Fitting a nanobody to an MmyB-like regulator domain

How does a binder grip a surface where acidic and basic side chains lie among nonpolar ones? Covering the nonpolar groups can pay, but stripping water from a charge is costly unless the binder supplies a partner. This problem is posed by a Nocardia protein containing an MmyB-like transcription regulator ligand-binding domain; the sequence shown may be just one domain of it.

Target sequence: MPHTAMVSQSGLRVPTTRSIGEEPRGAELSVLQGFPYPAAYRTPATCDVVATNTAFAEMFPGLEPGTNLLTWMLLDPMARCVLVEWEVEAQLLVQRFRKSVPQAESGRIEEILTLCRRAPDWDRLWGEEIRVPDTAQRLLLVRDAETGLERAMYAHTFGFEAPPRPWLLYTLVPAT

Starting nanobody: EVQLVESGGGLVQAGGSLRLSCVASGIDLSKHVMAWYRQPPGNERDWVATILRDFTDYADSVKGRFTVSRDNAKNTLYLQMNSLEPEDTATYYCWDANKRIWGQGTLVTVSS

Predicted structure:
Amino acid sequence: MPHTAMVSQSGLRVPTTRSIGEEPRGAELSVLQGFPYPAAYRTPATCDVVATNTAFAEMFPGLEPGTNLLTWMLLDPMARCVLVEWEVEAQLLVQRFRKSVPQAESGRIEEILTLCRRAPDWDRLWGEEIRVPDTAQRLLLVRDAETGLERAMYAHTFGFEAPPRPWLLYTLVPAT
Amino acid sequence: EVQLVESGGGLVQAGGSLRLSCVASGIDLSKHVMAWYRQPPGNERDWVATILRDFTDYADSVKGRFTVSRDNAKNTLYLQMNSLEPEDTATYYCWDANKRIWGQGTLVTVSS
């Protein structure tokens, strides 16, 4: 089936998937804003950004509440600059979404992929696969968009057990 | 007030070259992620190139023909376009990714 690539401006935000009940409230926002590291609430499957703290927003300009990680990764030129190993990170994220397509009936995944097909690298990233090293935890190398200084970070995710929430706390902790 | 002003567009024959400029005011261009986009007639804006400090990246369609650069003393972003093709005809925009601000655009027409 031919893919029609809609070429679009960088920084295009994916339409929000948030609905009533998806937004953090009260104490959940307080936890996030008081978290001592860059942190965001994001959906687990579609990686939609629900909320961010200040440190996260500064580290990932353009990855704001209501945006999507895959579209930001592929369409926002900021992603290419702040992710030192952008090609690797983009490839892994595309692989993750590719594995989700046959199992998901969510219209949200299709919306995300439709926008991502606009990216100039789409056909290459979609058609390739890289193998992750056999380590349990990978370093994410982040470049500060203003200073250019590189930092190694470990990504962690935490779920909400009680009460359960449809989003995860995603945080980045400096590697020692 | 942040402003980006593009210039250098015009009519050029296929195979020719142009250099576009984007003069920034109200920001220090050297500290921002800057990009060039283009909007072909009747189409959406397409990413062309990005620069942060010495890091540059390009869309596959222009790689090897276009070069993004800047002059920090003049607070100016450049796009050197070589081996131009009729498909490069578009309005070219400068974009500041940090401030999320567009310039007004400059038209490039490549005739066959």
């Amino acid at each position: 089936m031919p893919h029609t690539a809609m070429v679009s401006q960088s920084g295009l935000r994916v339409p929000t998937t948030r609905s009533i009940g998806e937004e953090p409230r009260g104490a959940e926002l307080s936890v996030l804003q008081g978290f001592p590291y860059p942190a965001a609430y994001r959906t687990p499957a579609t990686c939609d950004v629900v909320a961010t703290n200040t440190a996260f927003a500064e580290m990932f300009p353009g990855l704001e509440p209501g945006t999507n990680l895959l579209t930001w990764m592929l369409l926002d030129p900021m992603a290419r600059c702040v992710l030192v190993e952008w090609e690797v990170e983009a490839q892994l994220l595309v692989q993750r979404f590719r594995k989700s397509v046959p199992q998901a009936e969510s219209g949200r995944i299709e919306e995300i992929l439709t926008l991502c097909r606009r990216a100039p690298d789409w056909d290459r990233l979609w058609g390739e696969e890289i193998r992750v090293p056999d380590t349990a935890q990978r370093l994410l190398l982040v470049r500060d968009a203003e200073t250019g200084l590189e930092r190694a970070m470990y990504a962690h995710t935490f779920g909400f057990e009680a009460p359960p929430r449809p989003w995860l706390l995603y945080t980045l902790v400096p590697a020692t | 007030e942040v402003q980006l002003v593009e210039s250098g567009g015009g009519l050029v024959q296929a195979g020719g070259s142009l250099r576009l400029s984007c003069v920034a005011s109200g920001i220090d261009l050297s500290k921002h992620v800057m990009a060039w986009y283009r909007q072909p007639p009747g189409n959406e804006r397409d990413w062309v190139a990005t620069i942060l400090r010495d890091f540059t990246d390009y869309a596959d369609s222009v790689k090897g023909r276009f070069t993004v650069s800047r002059d920090n003393a003049k607070n100016t972003l450049y796009l050197q376009m070589n081996s131009l093709e009729p498909e490069d005809t578009a309005t070219y925009y400068c974009w500041d990714a940090n401030k999320r601000i567009w310039g007004q655009g400059t038209l490039v027409t490549v005739s066959s």

All structures and outcomes here come from computer prediction, not laboratory measurement. Residues are numbered sequentially along each chain, not by an antibody scheme, and CDR1, CDR2 and CDR3 are the nanobody's binding loops. Each mutant is built on the running best and compared with it. At first that is the starting nanobody, which has no reliable placement on the target, so its residues have no assignable contacts.

What happens when R100I trades the binder's positively charged Arg100, in CDR3, for a branched hydrocarbon? The mutant is a poorer predicted binder. Its placement is also uncertain, so no contact explains the loss.

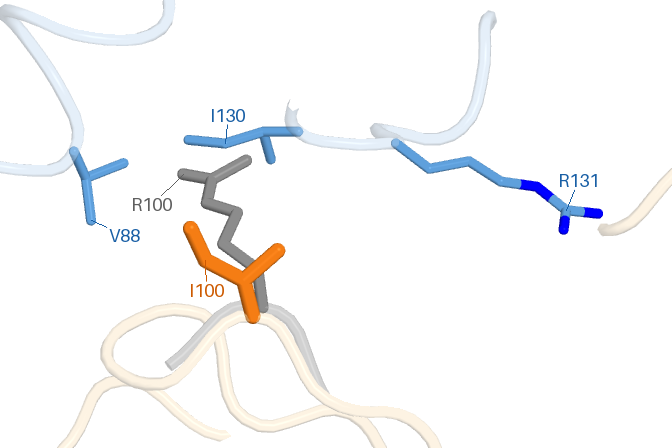
R100I near target Val88, Ile130 and Arg131, with the old binder laid onto the new pose; close-ups show the old side chain gray, the new one orange and target residues blue. Dashes in these pictures mark polar contacts in a single prediction; the text follows the consensus of the predictions, so the two can differ.

How does D57L fare, replacing the acidic Asp57 of the binder's CDR2 with a nonpolar side chain of similar size? It is computed to be unfavorable. Leucine cannot form salt bridges, but without a dependable pose we cannot tell whether that matters.

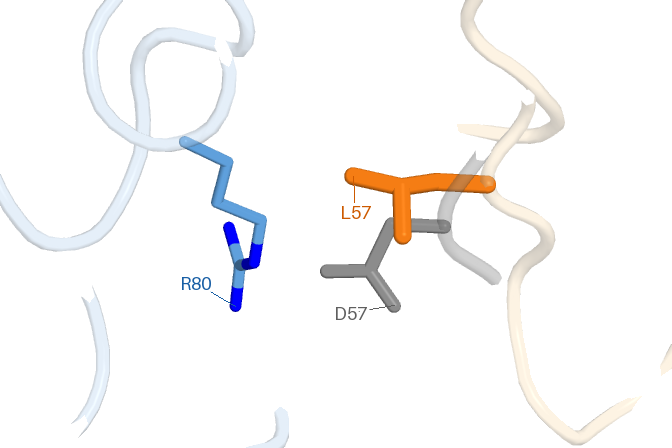
D57L beside target Arg80.

Suppose D57R reverses that charge while N98L and R100W make CDR3 more hydrophobic: what follows? This mutant is expected to be a weaker binder. It finds no settled position, and the effects of its substitutions cannot be separated.

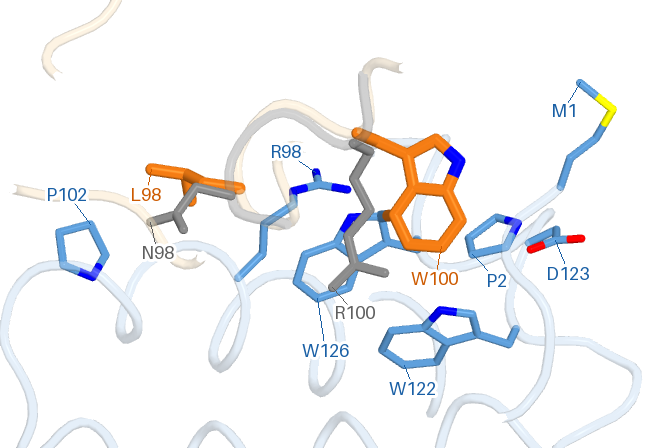
R100W and N98L near target Arg98, Pro102, Trp122 and Trp126, with the old binder laid onto the new pose.

What does F55M do, exchanging the rigid ring of the binder's Phe55, in CDR2, for a flexible nonpolar chain? The result is a poorer predicted binder, again with no trustworthy contacts to interpret.

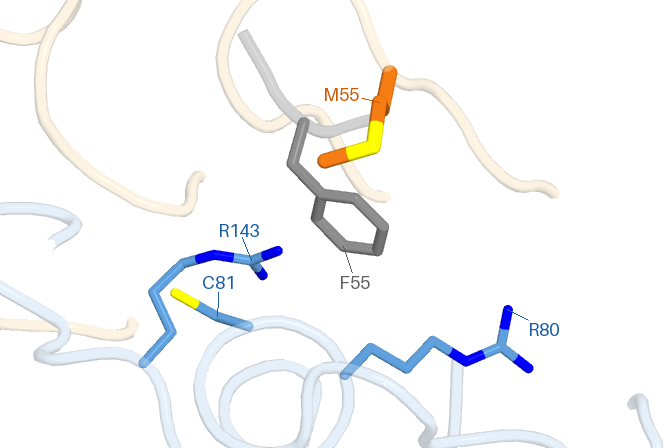
F55M with target Arg80, Cys81 and Arg143.

How does binder position 100 respond to a small polar residue, as in R100T? The substitution is computed to be unfavorable, and the pose stays uncertain. Every mutant lacking Arg100 so far has lost ground, which suggests that its length or charge is useful.

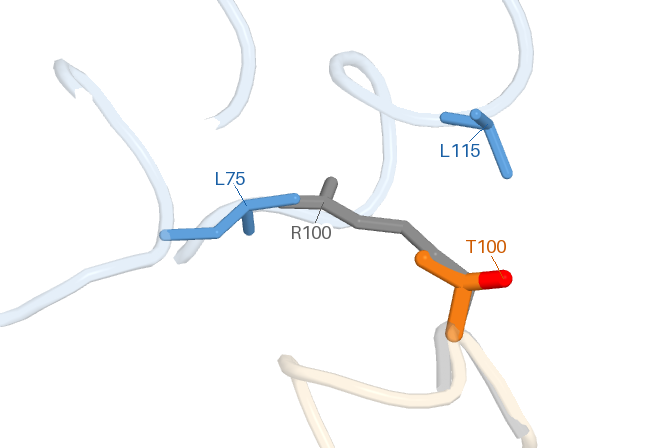
R100T near target Leu75 and Leu115, with the old binder laid onto the new pose.

What comes of V33L, which adds one carbon to the binder's Val33 in CDR1? A weaker binder is expected. Valine and leucine differ in branching as well as size, but no reliable interface shows which difference counts.

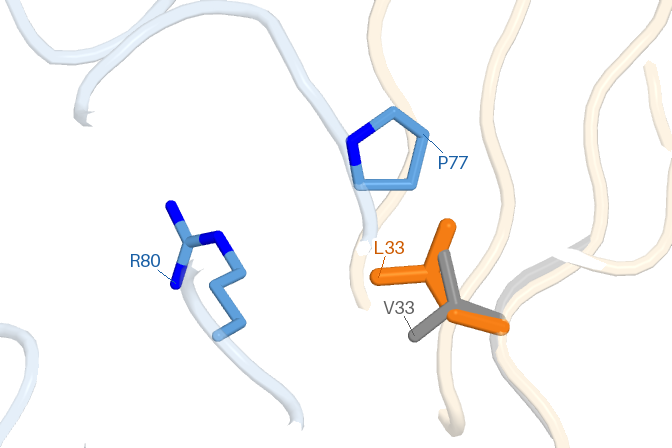
V33L near target Pro77 and Arg80, with the old binder laid onto the new pose.

What if F55K puts a positive charge in place of the binder's Phe55 ring? Predicted binding is about the same, and the starting nanobody remains the running best. With neither design firmly placed, this tie says little about what the position needs.

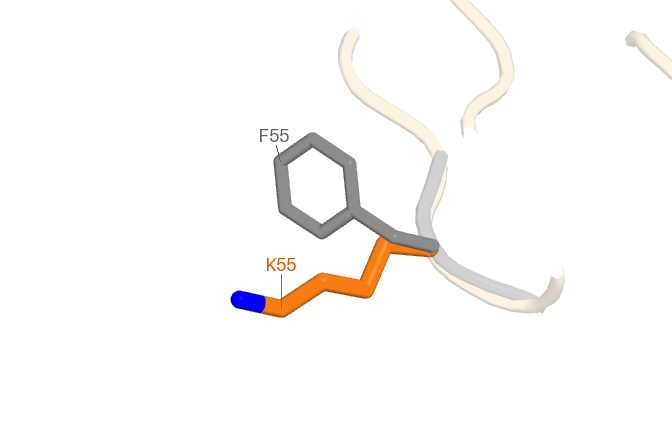
F55K, with the old binder laid onto the new pose and no target residue close enough to be drawn.

How do K31R, F55Y and D57G act together, keeping a positive charge in CDR1 while adding a hydroxyl and removing a side chain in CDR2? They give a poorer predicted binder. Glycine may loosen the loop, but the placement is unresolved and no single substitution can be blamed.

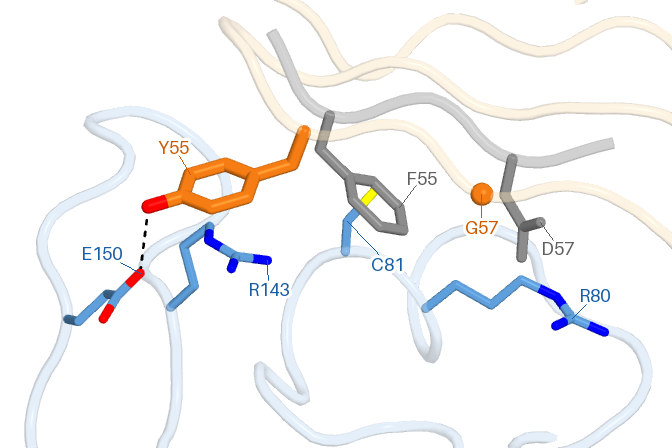
F55Y and D57G with target Arg80, Cys81, Arg143 and Glu150.

What about K31P, which constrains the CDR1 backbone, combined with a longer polar side chain from T50Q and shifted branching from L52I in CDR2? The set is computed to be unfavorable, with no credible pose to say why.

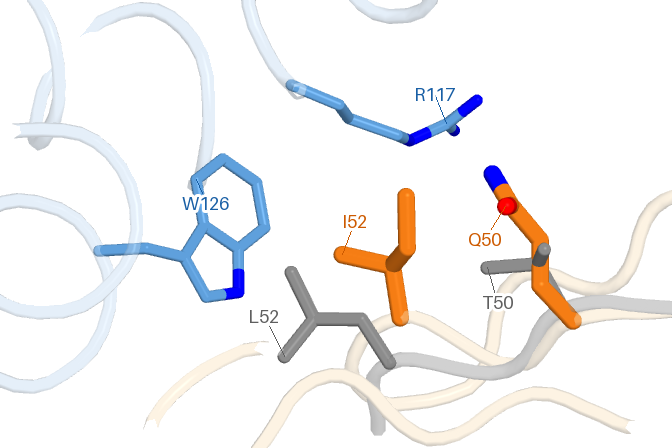
L52I and T50Q near target Arg117 and Trp126, with the old binder laid onto the new pose.

Does it matter if N98T swaps the amide of the binder's Asn98, in CDR3, for a shorter side chain bearing a hydroxyl? Predicted binding is essentially unchanged and the pose still undefined, so the substitution is not kept.

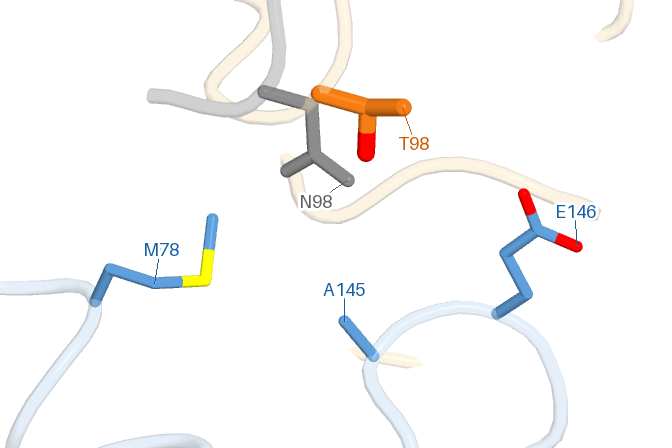
N98T with target Met78, Ala145 and Glu146.

What happens when L29V shortens a CDR1 side chain, L52F adds a ring to CDR2 and D57L removes the nearby acid? This mutant is a better predicted binder and becomes the running best, with all three substitutions carried forward. A defined interface now appears. The binder's Phe52 rests against target Cys81, Arg143 and Ala145, its Leu57 lies against target Arg80, and its Val29 makes no consistent contact. A broad ring plausibly suits the small residues and the arginine's carbon chain, but Phe52 is not tested alone. D57L was unfavorable by itself, so the gain seems to need at least one of its companions.

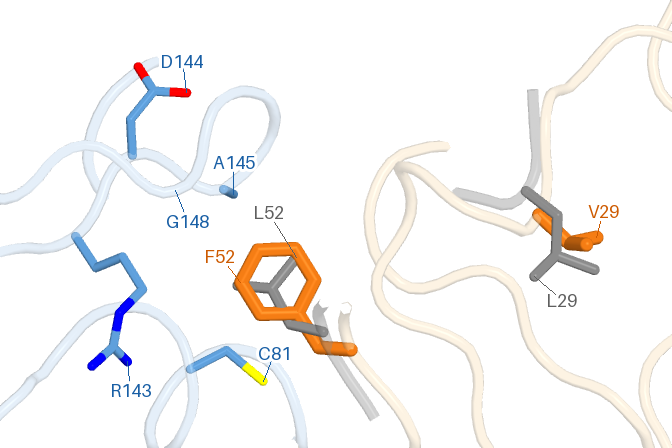
L52F and L29V, with target Cys81, Arg143, Asp144, Ala145 and Gly148.

The binder's Leu57 now touches target Arg80, so what does L57Q do by giving that position a polar tip? The mutant is expected to be a stronger binder and takes over as the running best. Gln57 still leans on Arg80, and the binder's Trp95 gains contact with target Pro77. A neutral amide may be more comfortable than a hydrocarbon beside a charged group, although no hydrogen bond between them is modelled.

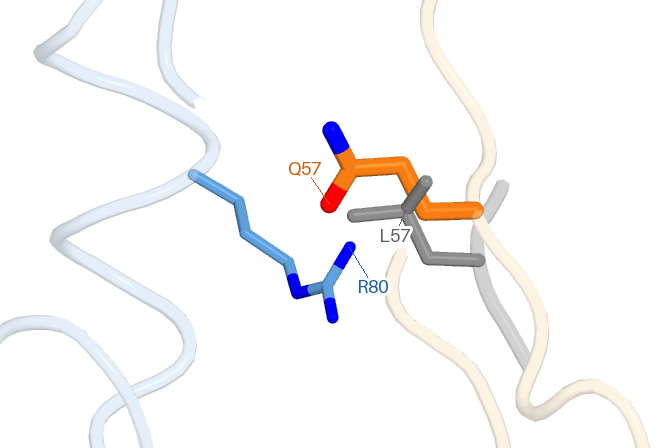
L57Q beside target Arg80.

How does N98T fare on this running best, where the binder's Asn98 hydrogen bonds to the backbone of target Ala145? It gives a far poorer predicted binder. Thr98 only grazes target Pro61, Met78, Ala145 and Glu146. The binder's Arg53 also loses its hydrogen bond to the backbone of target Glu146, and Trp95 leaves Pro77. Asparagine's reach and amide probably anchor the binder to this target loop. The same substitution may have been neutral earlier because there was no settled interface to disrupt.

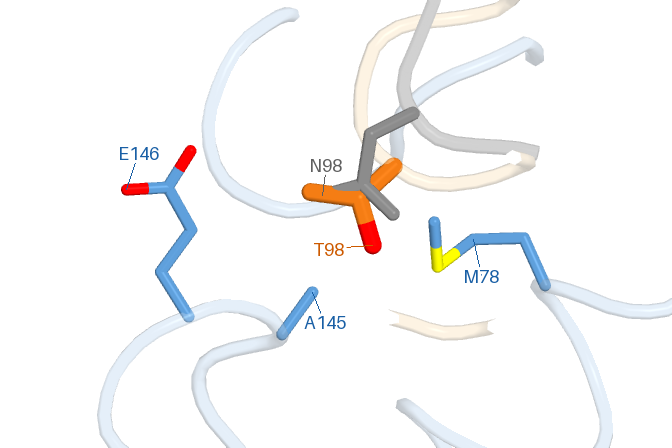
N98T with target Met78, Ala145 and Glu146.

What results from combining F55K, Q57F and N98T, where the old residues meet target Arg143, Arg80 and the Ala145 backbone, respectively? The combination is computed to be unfavorable. The binder shifts: Lys55 brings its positive charge close to Arg143, Phe57 lies on Arg80, and Thr98 merely brushes target Met78. The binder's Ala59 picks up target Pro120, but Arg53 loses a hydrogen bond to the target's Thr147 backbone and Trp95 loses Pro77. Charge repulsion may contribute, yet N98T alone costs more, so neither of the other substitutions is shown to be harmful.

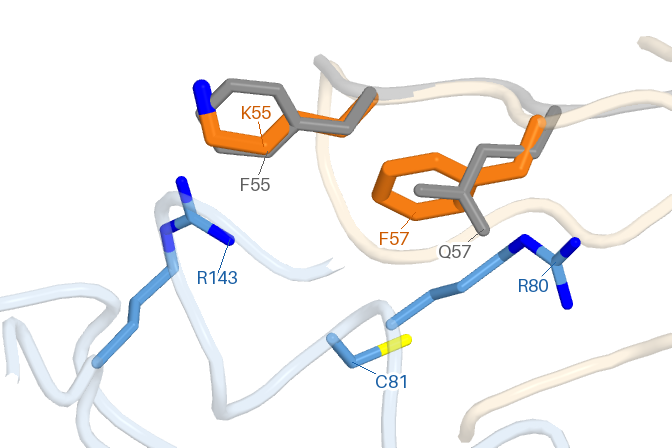
Q57F and F55K with target Arg80, Cys81 and Arg143.

Binder Lys31 skims target Ala145 and Glu146, Phe52 covers Cys81, Arg143, Ala145 and Gly148, and Phe55 lies on Arg143; what do K31H, F52L and F55R do there? The mutant is expected to be a much weaker binder, and it no longer has a reliable pose. Losing the Phe52 ring and putting an arginine near Arg143 are both plausible causes, but neither is separated from the other or from K31H.

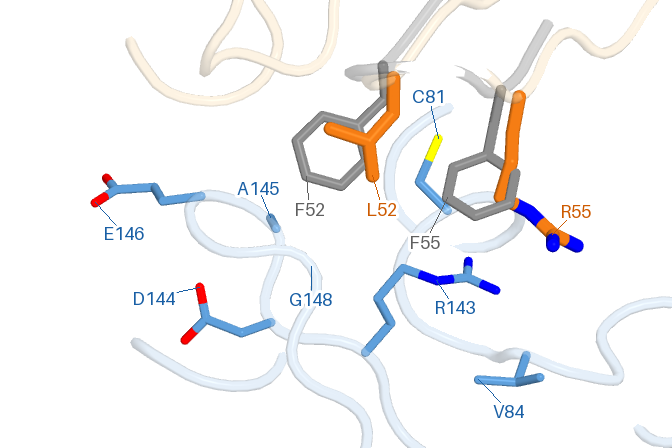
F52L and F55R with target Cys81, Val84 and the Arg143 to Gly148 region.

With the binder's Phe55 resting on target Arg143, what does F55M do on its own? It yields a far better predicted binder and becomes the running best. Met55 touches the same arginine, so the contacts alone do not explain the gain. A flexible, uncharged chain may fit along Arg143 more easily than a ring. Since F55M was unfavorable in the starting nanobody, any such advantage seems to depend on the earlier substitutions.

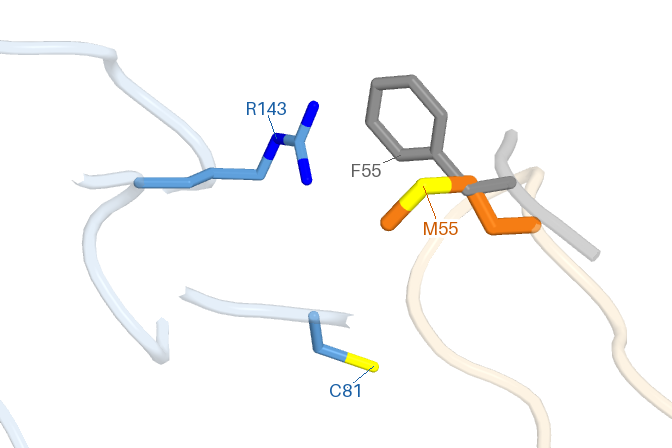
F55M with target Cys81 and Arg143.

The best design overall carries L29V, L52F, F55M and D57Q, the last reached by way of leucine. It is a far better predicted binder than the start, and its interface is modelled with confidence.

Final nanobody: EVQLVESGGGLVQAGGSLRLSCVASGIDVSKHVMAWYRQPPGNERDWVATIFRDMTQYADSVKGRFTVSRDNAKNTLYLQMNSLEPEDTATYYCWDANKRIWGQGTLVTVSS

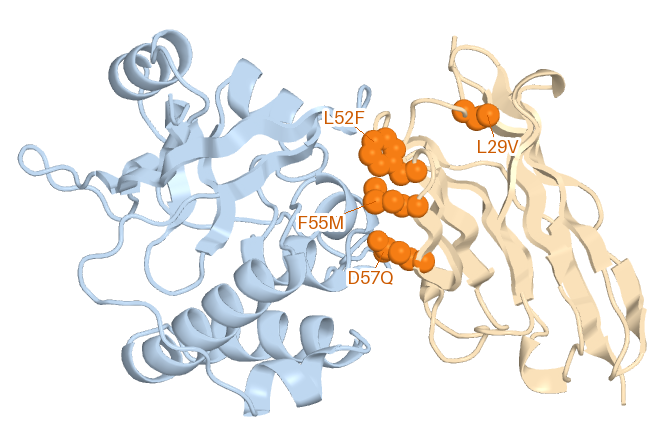
The whole final complex, with the target pale blue, the binder pale orange and side chains that differ from the start as orange spheres.

What, then, does this target want? In CDR2, the predictions favor a broad nonpolar side chain at binder position 52, where phenylalanine spans target Cys81, Arg143, Ala145, Glu146 and Gly148, though its contribution is never isolated. Beside the target's arginines they favor flexible, uncharged residues: Met55 against Arg143 and Gln57 against Arg80.

They also favor keeping the binder's polar links to the target loop from Ala145 to Thr147. Asn98, the best supported, hydrogen bonds to the Ala145 backbone, Arg53 to the backbone of Glu146 and Thr147, and His32 to Glu146. On the helical side, binder Val33 meets target Met78 and Cys81, Thr50 meets Pro77, and framework Glu44 meets Arg118. Binder Arg100 touches target Gly62 and forms a salt bridge with Asp76, which argues for a long, positive side chain there.

The predictions discourage threonine at binder position 98 once the interface has formed and, less firmly, replacing Arg100, shrinking Phe52 or placing a positive charge at position 55. They also favor retesting substitutions as a design changes, since one judged without a settled pose can behave very differently within a defined interface.